A binder for this site on a PqqD family protein from Bacillota had to cover nonpolar side chains while satisfying the charged groups and amides lying among them, on a surface built mostly of helices and loops.

Target sequence: MDQNTNPEARNGDRKYRVRPGFVLREIAGEAAIIPVDGQGAFGNAIMAPNQTAAFLWKAFEQPRTIEEVVAAALEQFDAPRDTIRPAVEKFVMESLNLKTFEEVV

Starting antibody Fv: VH: QVQLQQPGAELVQPGTSVRLSCKASGYVFTFYFMHWVKQRPGQGLEWIGEINPENGKTNYNEKFKTKATLTVDKSSSTAYMQLSSLTSEDSAVYYCTRSSLLLATFDYWGQGTLVTVSA VL: DIQMTQSPASLSASVGETVTITCRASGNINNYLAWYQQKQGKSPQLLVYNANILGDGVPSRFSGSESGTQYSLKINSLQPEDFGSYYCQHGYSYPFTFGSGTKLELK

Backbone model:
């Protein structure tokens, strides 16, 4: 019995988080994402997220759905939902592709 | 839906200044760094600099540090680049482009403004 | 500054051929490398980021790869719309720099 065949509703139940082995730190007033175990393409390199990326990263330090983080971002930023949601979605997709995020089953 | 709108051309005289505009729409302007890139005819691409629209902080390619000044107007979602003391070396197409949230990867580009400096 | 040495400067090929364009970084850039396509009279468009990840909507006939400080863009089975110029760009450290470009022309 599948009363809802909307693929977007099923994607809304999926949770994502920062992979173990990456930490966000503040260095000299600037945010940095540091691989603590040297995995992947980010071996010795430091990613330097902007203020928005740092907010989204922190929101996904615990398993969260995209909708939960969109709600948090709407409280933090004075911007329409139809511009915030694509930004959160793209951030998650890029982070999954960079292997800094994982889906939580 | 993401658009970066630039005027098509500017004809200017040597020794003057010009201010180029880049109007952003379809995304949260303050979330993403704006960058400017120069392309002379038959030559490659040069990164000029970036600006954080949230706070106005800039980083410049040292080659352009005395030539270009980057600013933003948050209320109109518009980025600006002023080019000063124009010479024929400044004749080029100038692009504004947005970087992604985590990387200096330019995912959306304006159509470019052709600046022609003629005596 | 990190320099990107791109080769070849020009390349002639026929529809259906496979071509490879390379960039060598003068120092370690940790895969912070992107590839762009620029068609005649148009602005650049992102093809590949982080050395080997396709941008949104980019056909799977494009692929990026890396070995040390050498990066490659491969285009399988060229289509008519693939002719134009290609640039690599590193985003590892200031200043960000581009390769000199490769003009891909129909033979």
């Amino acid at each position: 019995m599948d009363q809802n065949t909307n693929p977007e509703a099923r994607n809304g139940d999926r949770k994502y988080r920062v992979r173990p082995g990456f930490v966000l730190r503040e260095i000299a007033g600037e945010a940095a994402i540091i691989p603590v175990d040297g995995q992947g393409a980010f071996g010795n390199a430091i990613m330097a997220p902007n203020q928005t990326a740092a907010f989204l990263w922190k929101a996904f330090e615990q398993p969260r759905t995209i909708e939960e983080v969109v709600a948090a971002a709407l409280e933090q930023f004075d911007a329409p939902r139809d511009t915030i949601r694509p930004a959160v979605e793209k951030f998650v997709m890029e982070s999954l592709n960079l292997k800094t995020f994982e889906e939580v089953v | 839906q993401v658009q970066l709108q630039q005027p098509g051309a500017e004809l200017v005289q040597p020794g003057t200044s010009v201010r180029l505009s880049c109007k952003a729409s379809g995304y949260v302007f303050t979330f993403y760094f704006m960058h400017w890139v120069k392309q002379r005819p038959g030559q490659g691409l040069e990164w000029i600099g970036e600006i954080n629209p949230e706070n106005g902080k800039t980083n410049y390619n040292e080659k352009f540090k005395t030539k270009a000044t980057l600013t933003v107007d948050k209320s109109s979602s518009t980025a600006y680049m002023q080019l000063s003391s124009l010479t024929s070396e400044d004749s080029a197409v100038y692009y504004c482009t947005r970087s992604s949230l985590l990387l200096a990867t330019f995912d959306y580009w304006g159509q470019g403004t052709l600046v022609t400096v003629s005596a | 500054d990190i320099q990107m040495t791109q080769s070849p400067a020009s390349l002639s090929a026929s529809v259906g051929e496979t071509v490879t364009i390379t960039c060598r970084a003068s120092g370690n850039i940790n895969n912070y490398l992107a590839w762009y396509q620029q068609k005649q009279g148009k602005s650049p468009q992102l093809l590949v980021y982080n050395a080997n990840i396709l941008g949104d909507g980019v056909p799977s006939r494009f692929s990026g790869s890396e070995s040390g400080t050498q990066y490659s863009l491969k285009i399988n089975s060229l289509q008519p719309e693939d002719f134009g110029s290609y640039y690599c760009q590193h985003g590892y450290s200031y200043p960000f720099t581009f390769g000199s470009g490769t003009k891909l022309e129909l033979k």

All structures and effects on binding described here came from computer prediction, not experiment. Residues were numbered sequentially along each chain, and each step mutated the parent sequence, meaning the best design up to that point.

## Step 1: Heavy-chain position 28

Heavy-chain Val28Ala, in CDR-H1, was predicted to be advantageous and entered the parent sequence. Valine had rested against target Ala79 and Thr83, whereas the smaller alanine only grazed them. Reduced contact alone did not explain the gain.

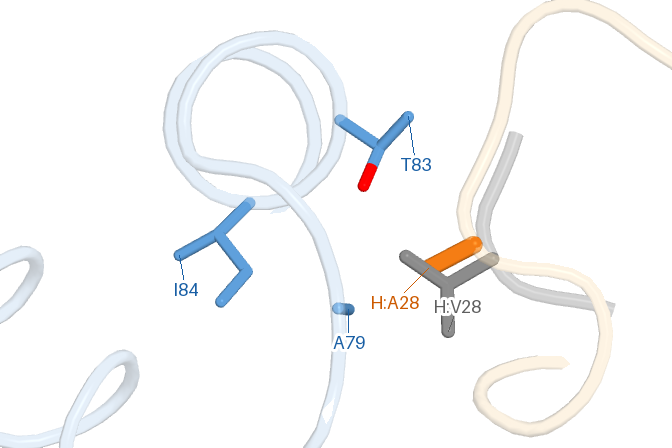
Heavy-chain Val28Ala, with the old side chain gray, the new one orange, and target Ala79, Thr83 and Ile84 blue. These views use one predicted model apiece and draw its polar contacts as dashes; the discussion ignores those that don't recur across predictions.

## Step 2: Aliphatic replacements

Together, heavy-chain Tyr32Leu and Leu102Ile and light-chain Tyr49Leu were predicted to be severely damaging. In the parent sequence, Tyr32 had skimmed target Asn50 and Ala87, Leu102 in CDR-H3 had contacted target Phe91, and framework Tyr49 had hydrogen-bonded to target Asn97. A leucine side chain could not supply that bond, but the variant had no reliable placement and no single mutation could be blamed.

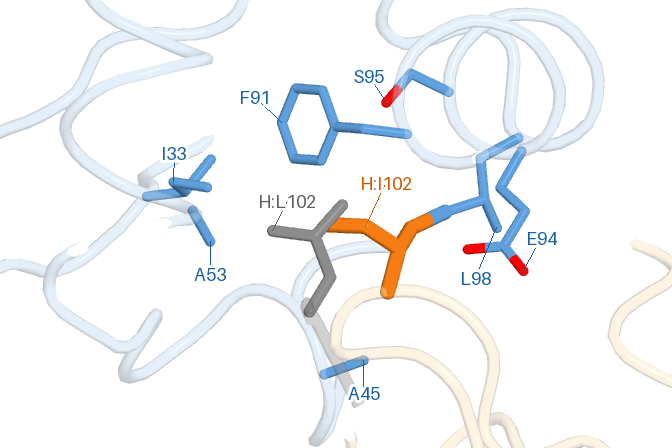
Heavy-chain Leu102Ile near target Phe91, Glu94 and Leu98.

## Step 3: Polar replacements

Heavy-chain Glu54Asn and Leu102Lys with light-chain Tyr49Gln were also predicted to be highly damaging, leaving no trustworthy complex. Glu54 in CDR-H2 had hardly reached target Gln51, so the likelier causes were a charge introduced beside target Phe91 or a disrupted bond to target Asn97.

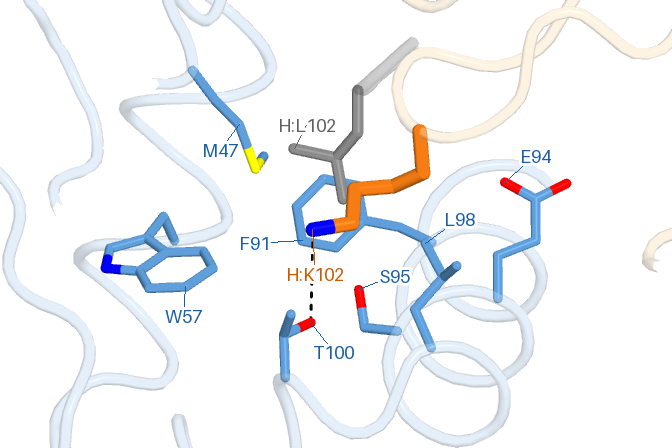
Heavy-chain Leu102Lys near target Met47, Trp57 and Phe91.

## Step 4: Heavy-chain position 103

The prediction for heavy-chain Leu103Ile, in CDR-H3, was strongly damaging. Isoleucine kept the contact with target Leu98 and added Glu94, but the antibody shifted. Although heavy-chain Ala28 and Tyr32 gained packing, heavy-chain Phe31 and Phe33 lost their hold on target Asn50, which may have outweighed those gains.

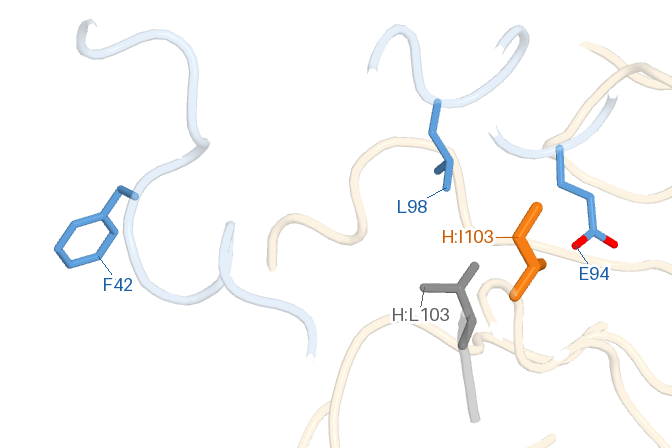
Heavy-chain Leu103Ile with target Phe42, Glu94 and Leu98.

## Step 5: Heavy-chain position 100

Heavy-chain Ser100Lys, in CDR-H3, was predicted to be tolerated, with no net benefit, and was not kept. Serine had only brushed target Asn50 and Glu94, while lysine lay against Glu94 and formed a salt bridge. The cost of stripping water from both charges may have cancelled their attraction.

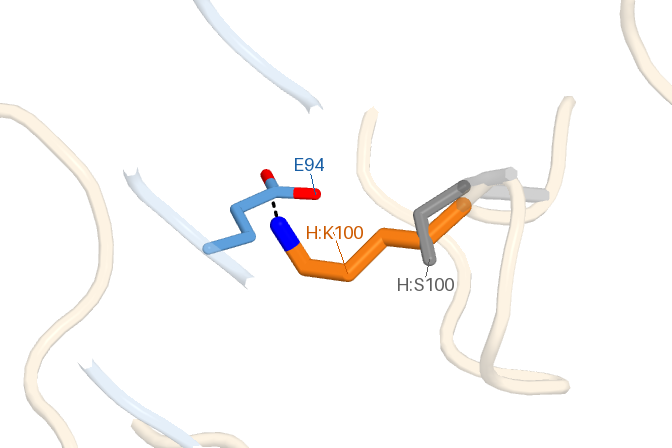
Heavy-chain Ser100Lys beside target Glu94.

## Step 6: Heavy-chain position 33

Heavy-chain Phe33Gln, in CDR-H1, was predicted to be advantageous and was carried forward. Phenylalanine had simply leaned on target Asn50, whereas glutamine hydrogen-bonded to it. Pairing one amide with another probably suited this polar spot better than covering it with a ring.

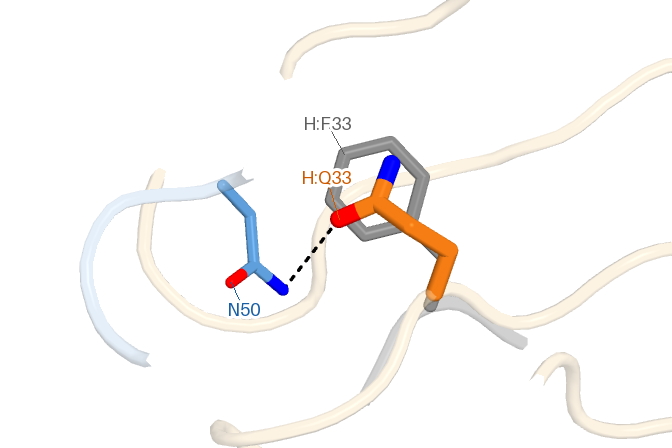
Heavy-chain Phe33Gln beside target Asn50.

## Step 7: Tyrosine at position 33

A damaging effect was predicted for heavy-chain Gln33Tyr, so glutamine stayed. Despite its hydroxyl, tyrosine replaced the hydrogen bond to target Asn50 with plain packing, supporting the inference that the bond mattered.

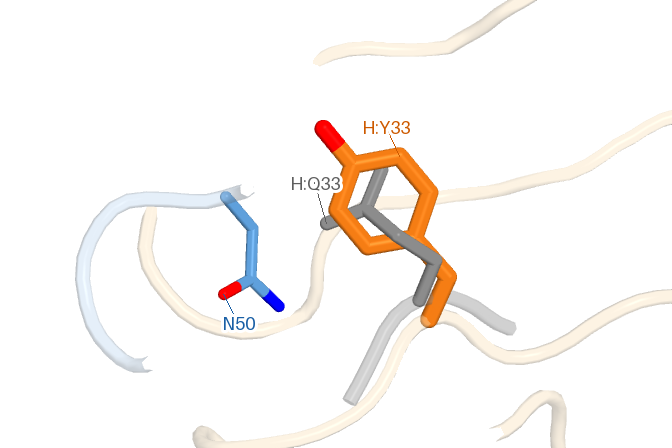
Heavy-chain Gln33Tyr beside target Asn50.

## Step 8: CDR-H2 and CDR-H3

The combination of heavy-chain Glu54Leu, Ser100Tyr and Leu101Phe was predicted to be advantageous, and all three joined the parent sequence. Leu101 had contacted target Thr52 and Phe91. Phenylalanine instead spread across target Ala53, Leu56, Ala87, Lys90, Phe91 and Glu94, with a backbone hydrogen bond to Glu94. Tyr100 traded serine's hydrogen bond to target Glu94 for packing against Lys90 and Glu94, while Leu54 loosened the contact with target Gln51.

Heavy-chain Leu102 also gained a backbone bond to target Glu94, and heavy-chain Asp107 replaced light-chain Asp56 as the salt-bridge partner of target Lys90. Broader aromatic coverage plausibly helped, although no mutation was tested alone.

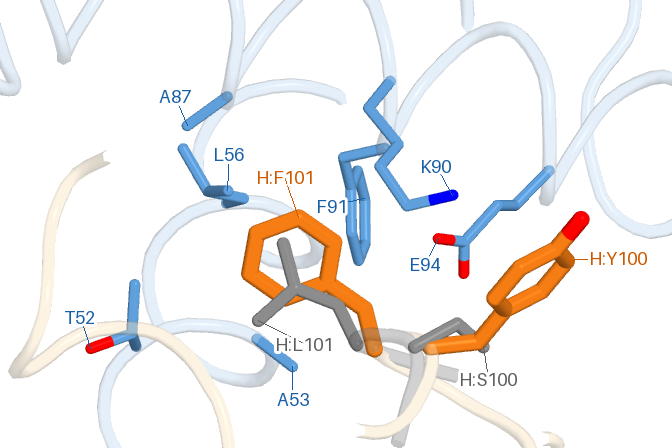
Heavy-chain Leu101Phe and Ser100Tyr with target Leu56, Lys90, Phe91 and Glu94.

## Step 9: Glycine at position 103

Heavy-chain Leu103Gly was predicted to be very damaging. Removing the side chain ended the contact with target Leu98, the antibody moved, and heavy-chain Gln33 lost its bond to target Asn50. Lost packing and added loop flexibility could both have contributed.

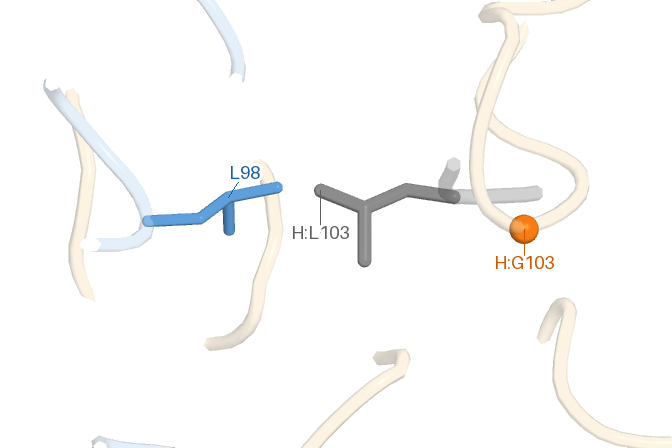
Heavy-chain Leu103Gly beside target Leu98.

## Step 10: CDR-H3 and CDR-L2

Heavy-chain Phe101Asp and Asp107Ala plus light-chain Ile53Asn were predicted to be severely damaging, and no dependable complex emerged. The mutations put a charge where the ring had covered a largely nonpolar patch, removed the salt-bridge partner of target Lys90, and replaced the isoleucine lying against target Asn97. Any of these could have hurt.

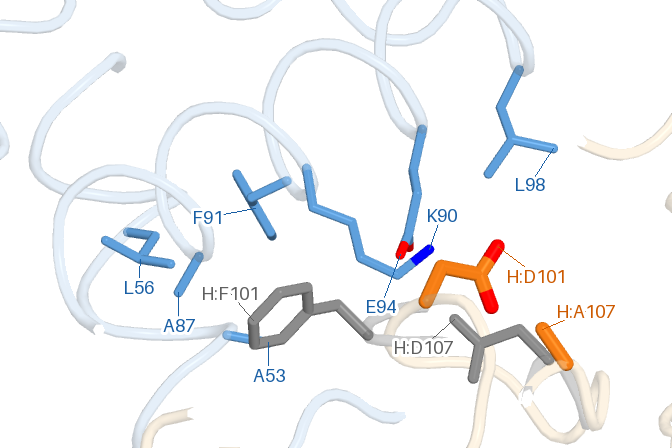
Heavy-chain Phe101Asp and Asp107Ala, overlaid on the parent's pose, with target Leu56, Lys90, Phe91 and Glu94.

## Step 11: Heavy-chain position 101

On its own, heavy-chain Phe101Tyr was predicted to be highly damaging, and the antibody could not be placed reliably. Phenylalanine had nestled among target Ala53, Leu56 and Phe91, where an added hydroxyl presumably lacked room or a hydrogen-bonding partner.

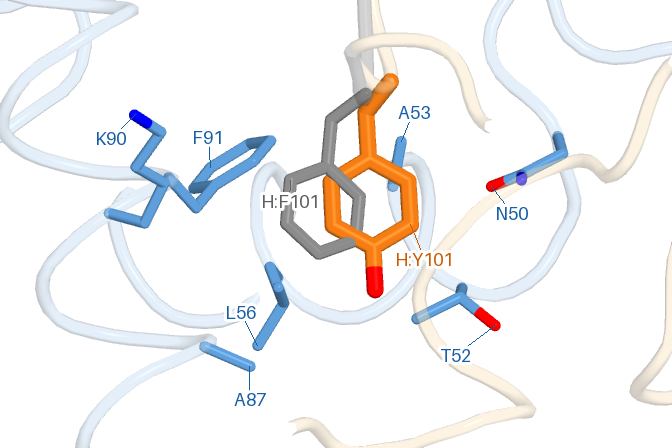
Heavy-chain Phe101Tyr among target Ala53, Leu56, Ala87 and Phe91.

## Step 12: Light-chain position 52

Light-chain Asn52Ile, in CDR-L2, was predicted to be neutral and was not adopted. Neither residue touched the target consistently. The backbone bond from heavy-chain Leu102 to target Glu94 disappeared without evident cost.

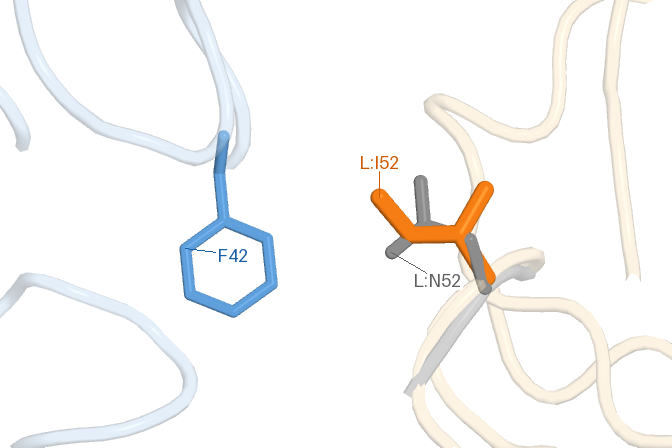
Light-chain Asn52Ile with target Phe42.

## Step 13: Leucine at position 100

Heavy-chain Tyr100Leu was predicted to be tolerated but no better, so tyrosine remained. Leucine still met target Glu94 but gave up Lys90, and the heavy-chain Leu102 backbone bond was again lost. An aromatic ring here appeared dispensable.

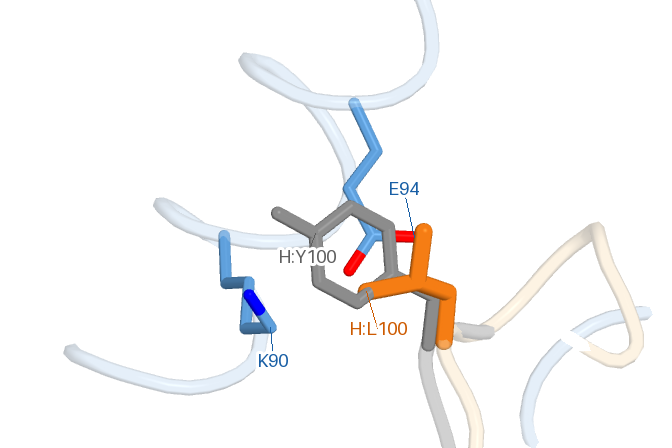
Heavy-chain Tyr100Leu with target Lys90 and Glu94.

## Step 14: CDR-H1 and CDR-H3

A strongly damaging result was predicted for heavy-chain Ala28Val, Tyr32Thr and Asp107Gly together. Valine regained target Ala79 but reversed an earlier favorable mutation. Threonine lost tyrosine's packing against target Ala87 and Lys90, and glycine abolished the salt bridge to Lys90. Releasing that lysine may have contributed, though the effects could not be separated.

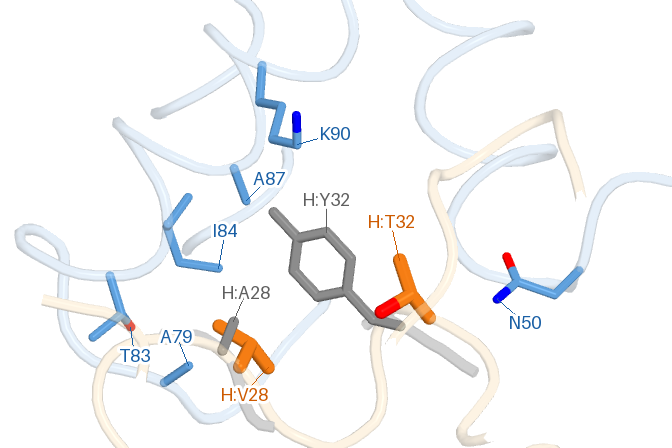
Heavy-chain Ala28Val and Tyr32Thr with target Ala79, Thr83, Ala87 and Lys90.

## Step 15: Valine at position 103

Heavy-chain Leu103Val was predicted to be tolerated, without displacing the parent sequence. Valine preserved the contact with target Leu98 and added Phe42. Because valine branches near the backbone as isoleucine does, branching alone could not explain step 4, which also had a different parent sequence.

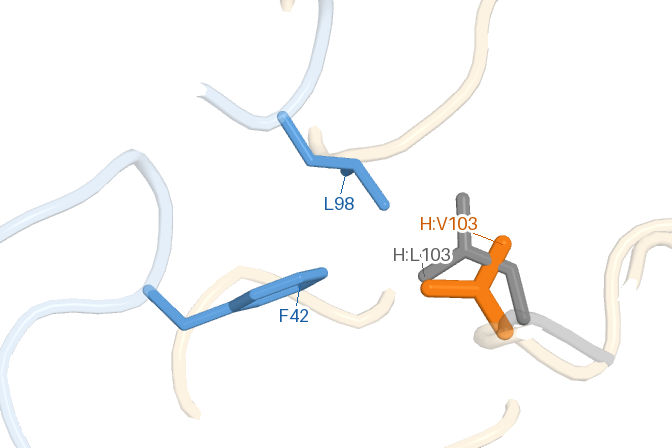
Heavy-chain Leu103Val with target Phe42 and Leu98.

## Step 16: Proline at position 103

Heavy-chain Leu103Pro was predicted to be severely damaging, yielding no credible binding arrangement. Proline restricts the backbone and may have distorted the loop that had held leucine against target Leu98.

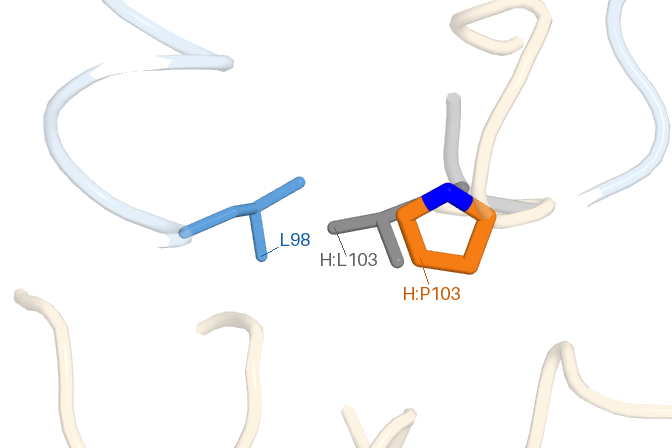
Heavy-chain Leu103Pro, overlaid on the parent's pose, beside target Leu98.

## The resulting design

The best design came from step 8 and was predicted to bind far better than the start. It carried heavy-chain Val28Ala, Phe33Gln, Glu54Leu, Ser100Tyr and Leu101Phe.

Final sequence: VH: QVQLQQPGAELVQPGTSVRLSCKASGYAFTFYQMHWVKQRPGQGLEWIGEINPLNGKTNYNEKFKTKATLTVDKSSSTAYMQLSSLTSEDSAVYYCTRSYFLLATFDYWGQGTLVTVSA VL: DIQMTQSPASLSASVGETVTITCRASGNINNYLAWYQQKQGKSPQLLVYNANILGDGVPSRFSGSESGTQYSLKINSLQPEDFGSYYCQHGYSYPFTFGSGTKLELK

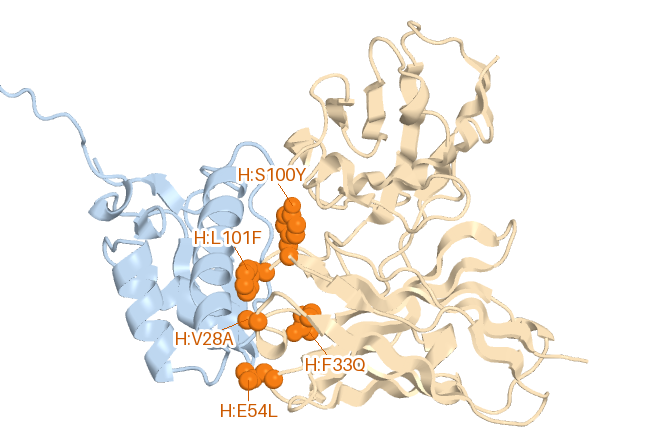
The whole final complex, with the target pale blue, the antibody pale orange, and side chains differing from the start as orange spheres.

The predictions favored a nonpolar CDR-H3 core: heavy-chain Phe101 against target Leu56 and Phe91, Leu102 against target Met47 and Phe91, and leucine or valine at 103 against target Leu98. In CDR-H1 they favored a small alanine at 28 and a glutamine at 33 bonded to target Asn50, while Phe31 covered the patch around target Phe77. Heavy-chain Tyr32 and Asp107 engaged target Lys90, and light-chain Tyr49 and Ile53 engaged target Asn97. These four seemed worth preserving, although they were mutated only in combinations.

Heavy-chain position 100 accepted varied side chains, and an added salt bridge there brought no predicted gain. The predictions argued against aromatic rings at heavy-chain 33, tyrosine at 101, and glycine, proline or isoleucine at 103. Less certainly, they also disfavored charges at 101 and 102.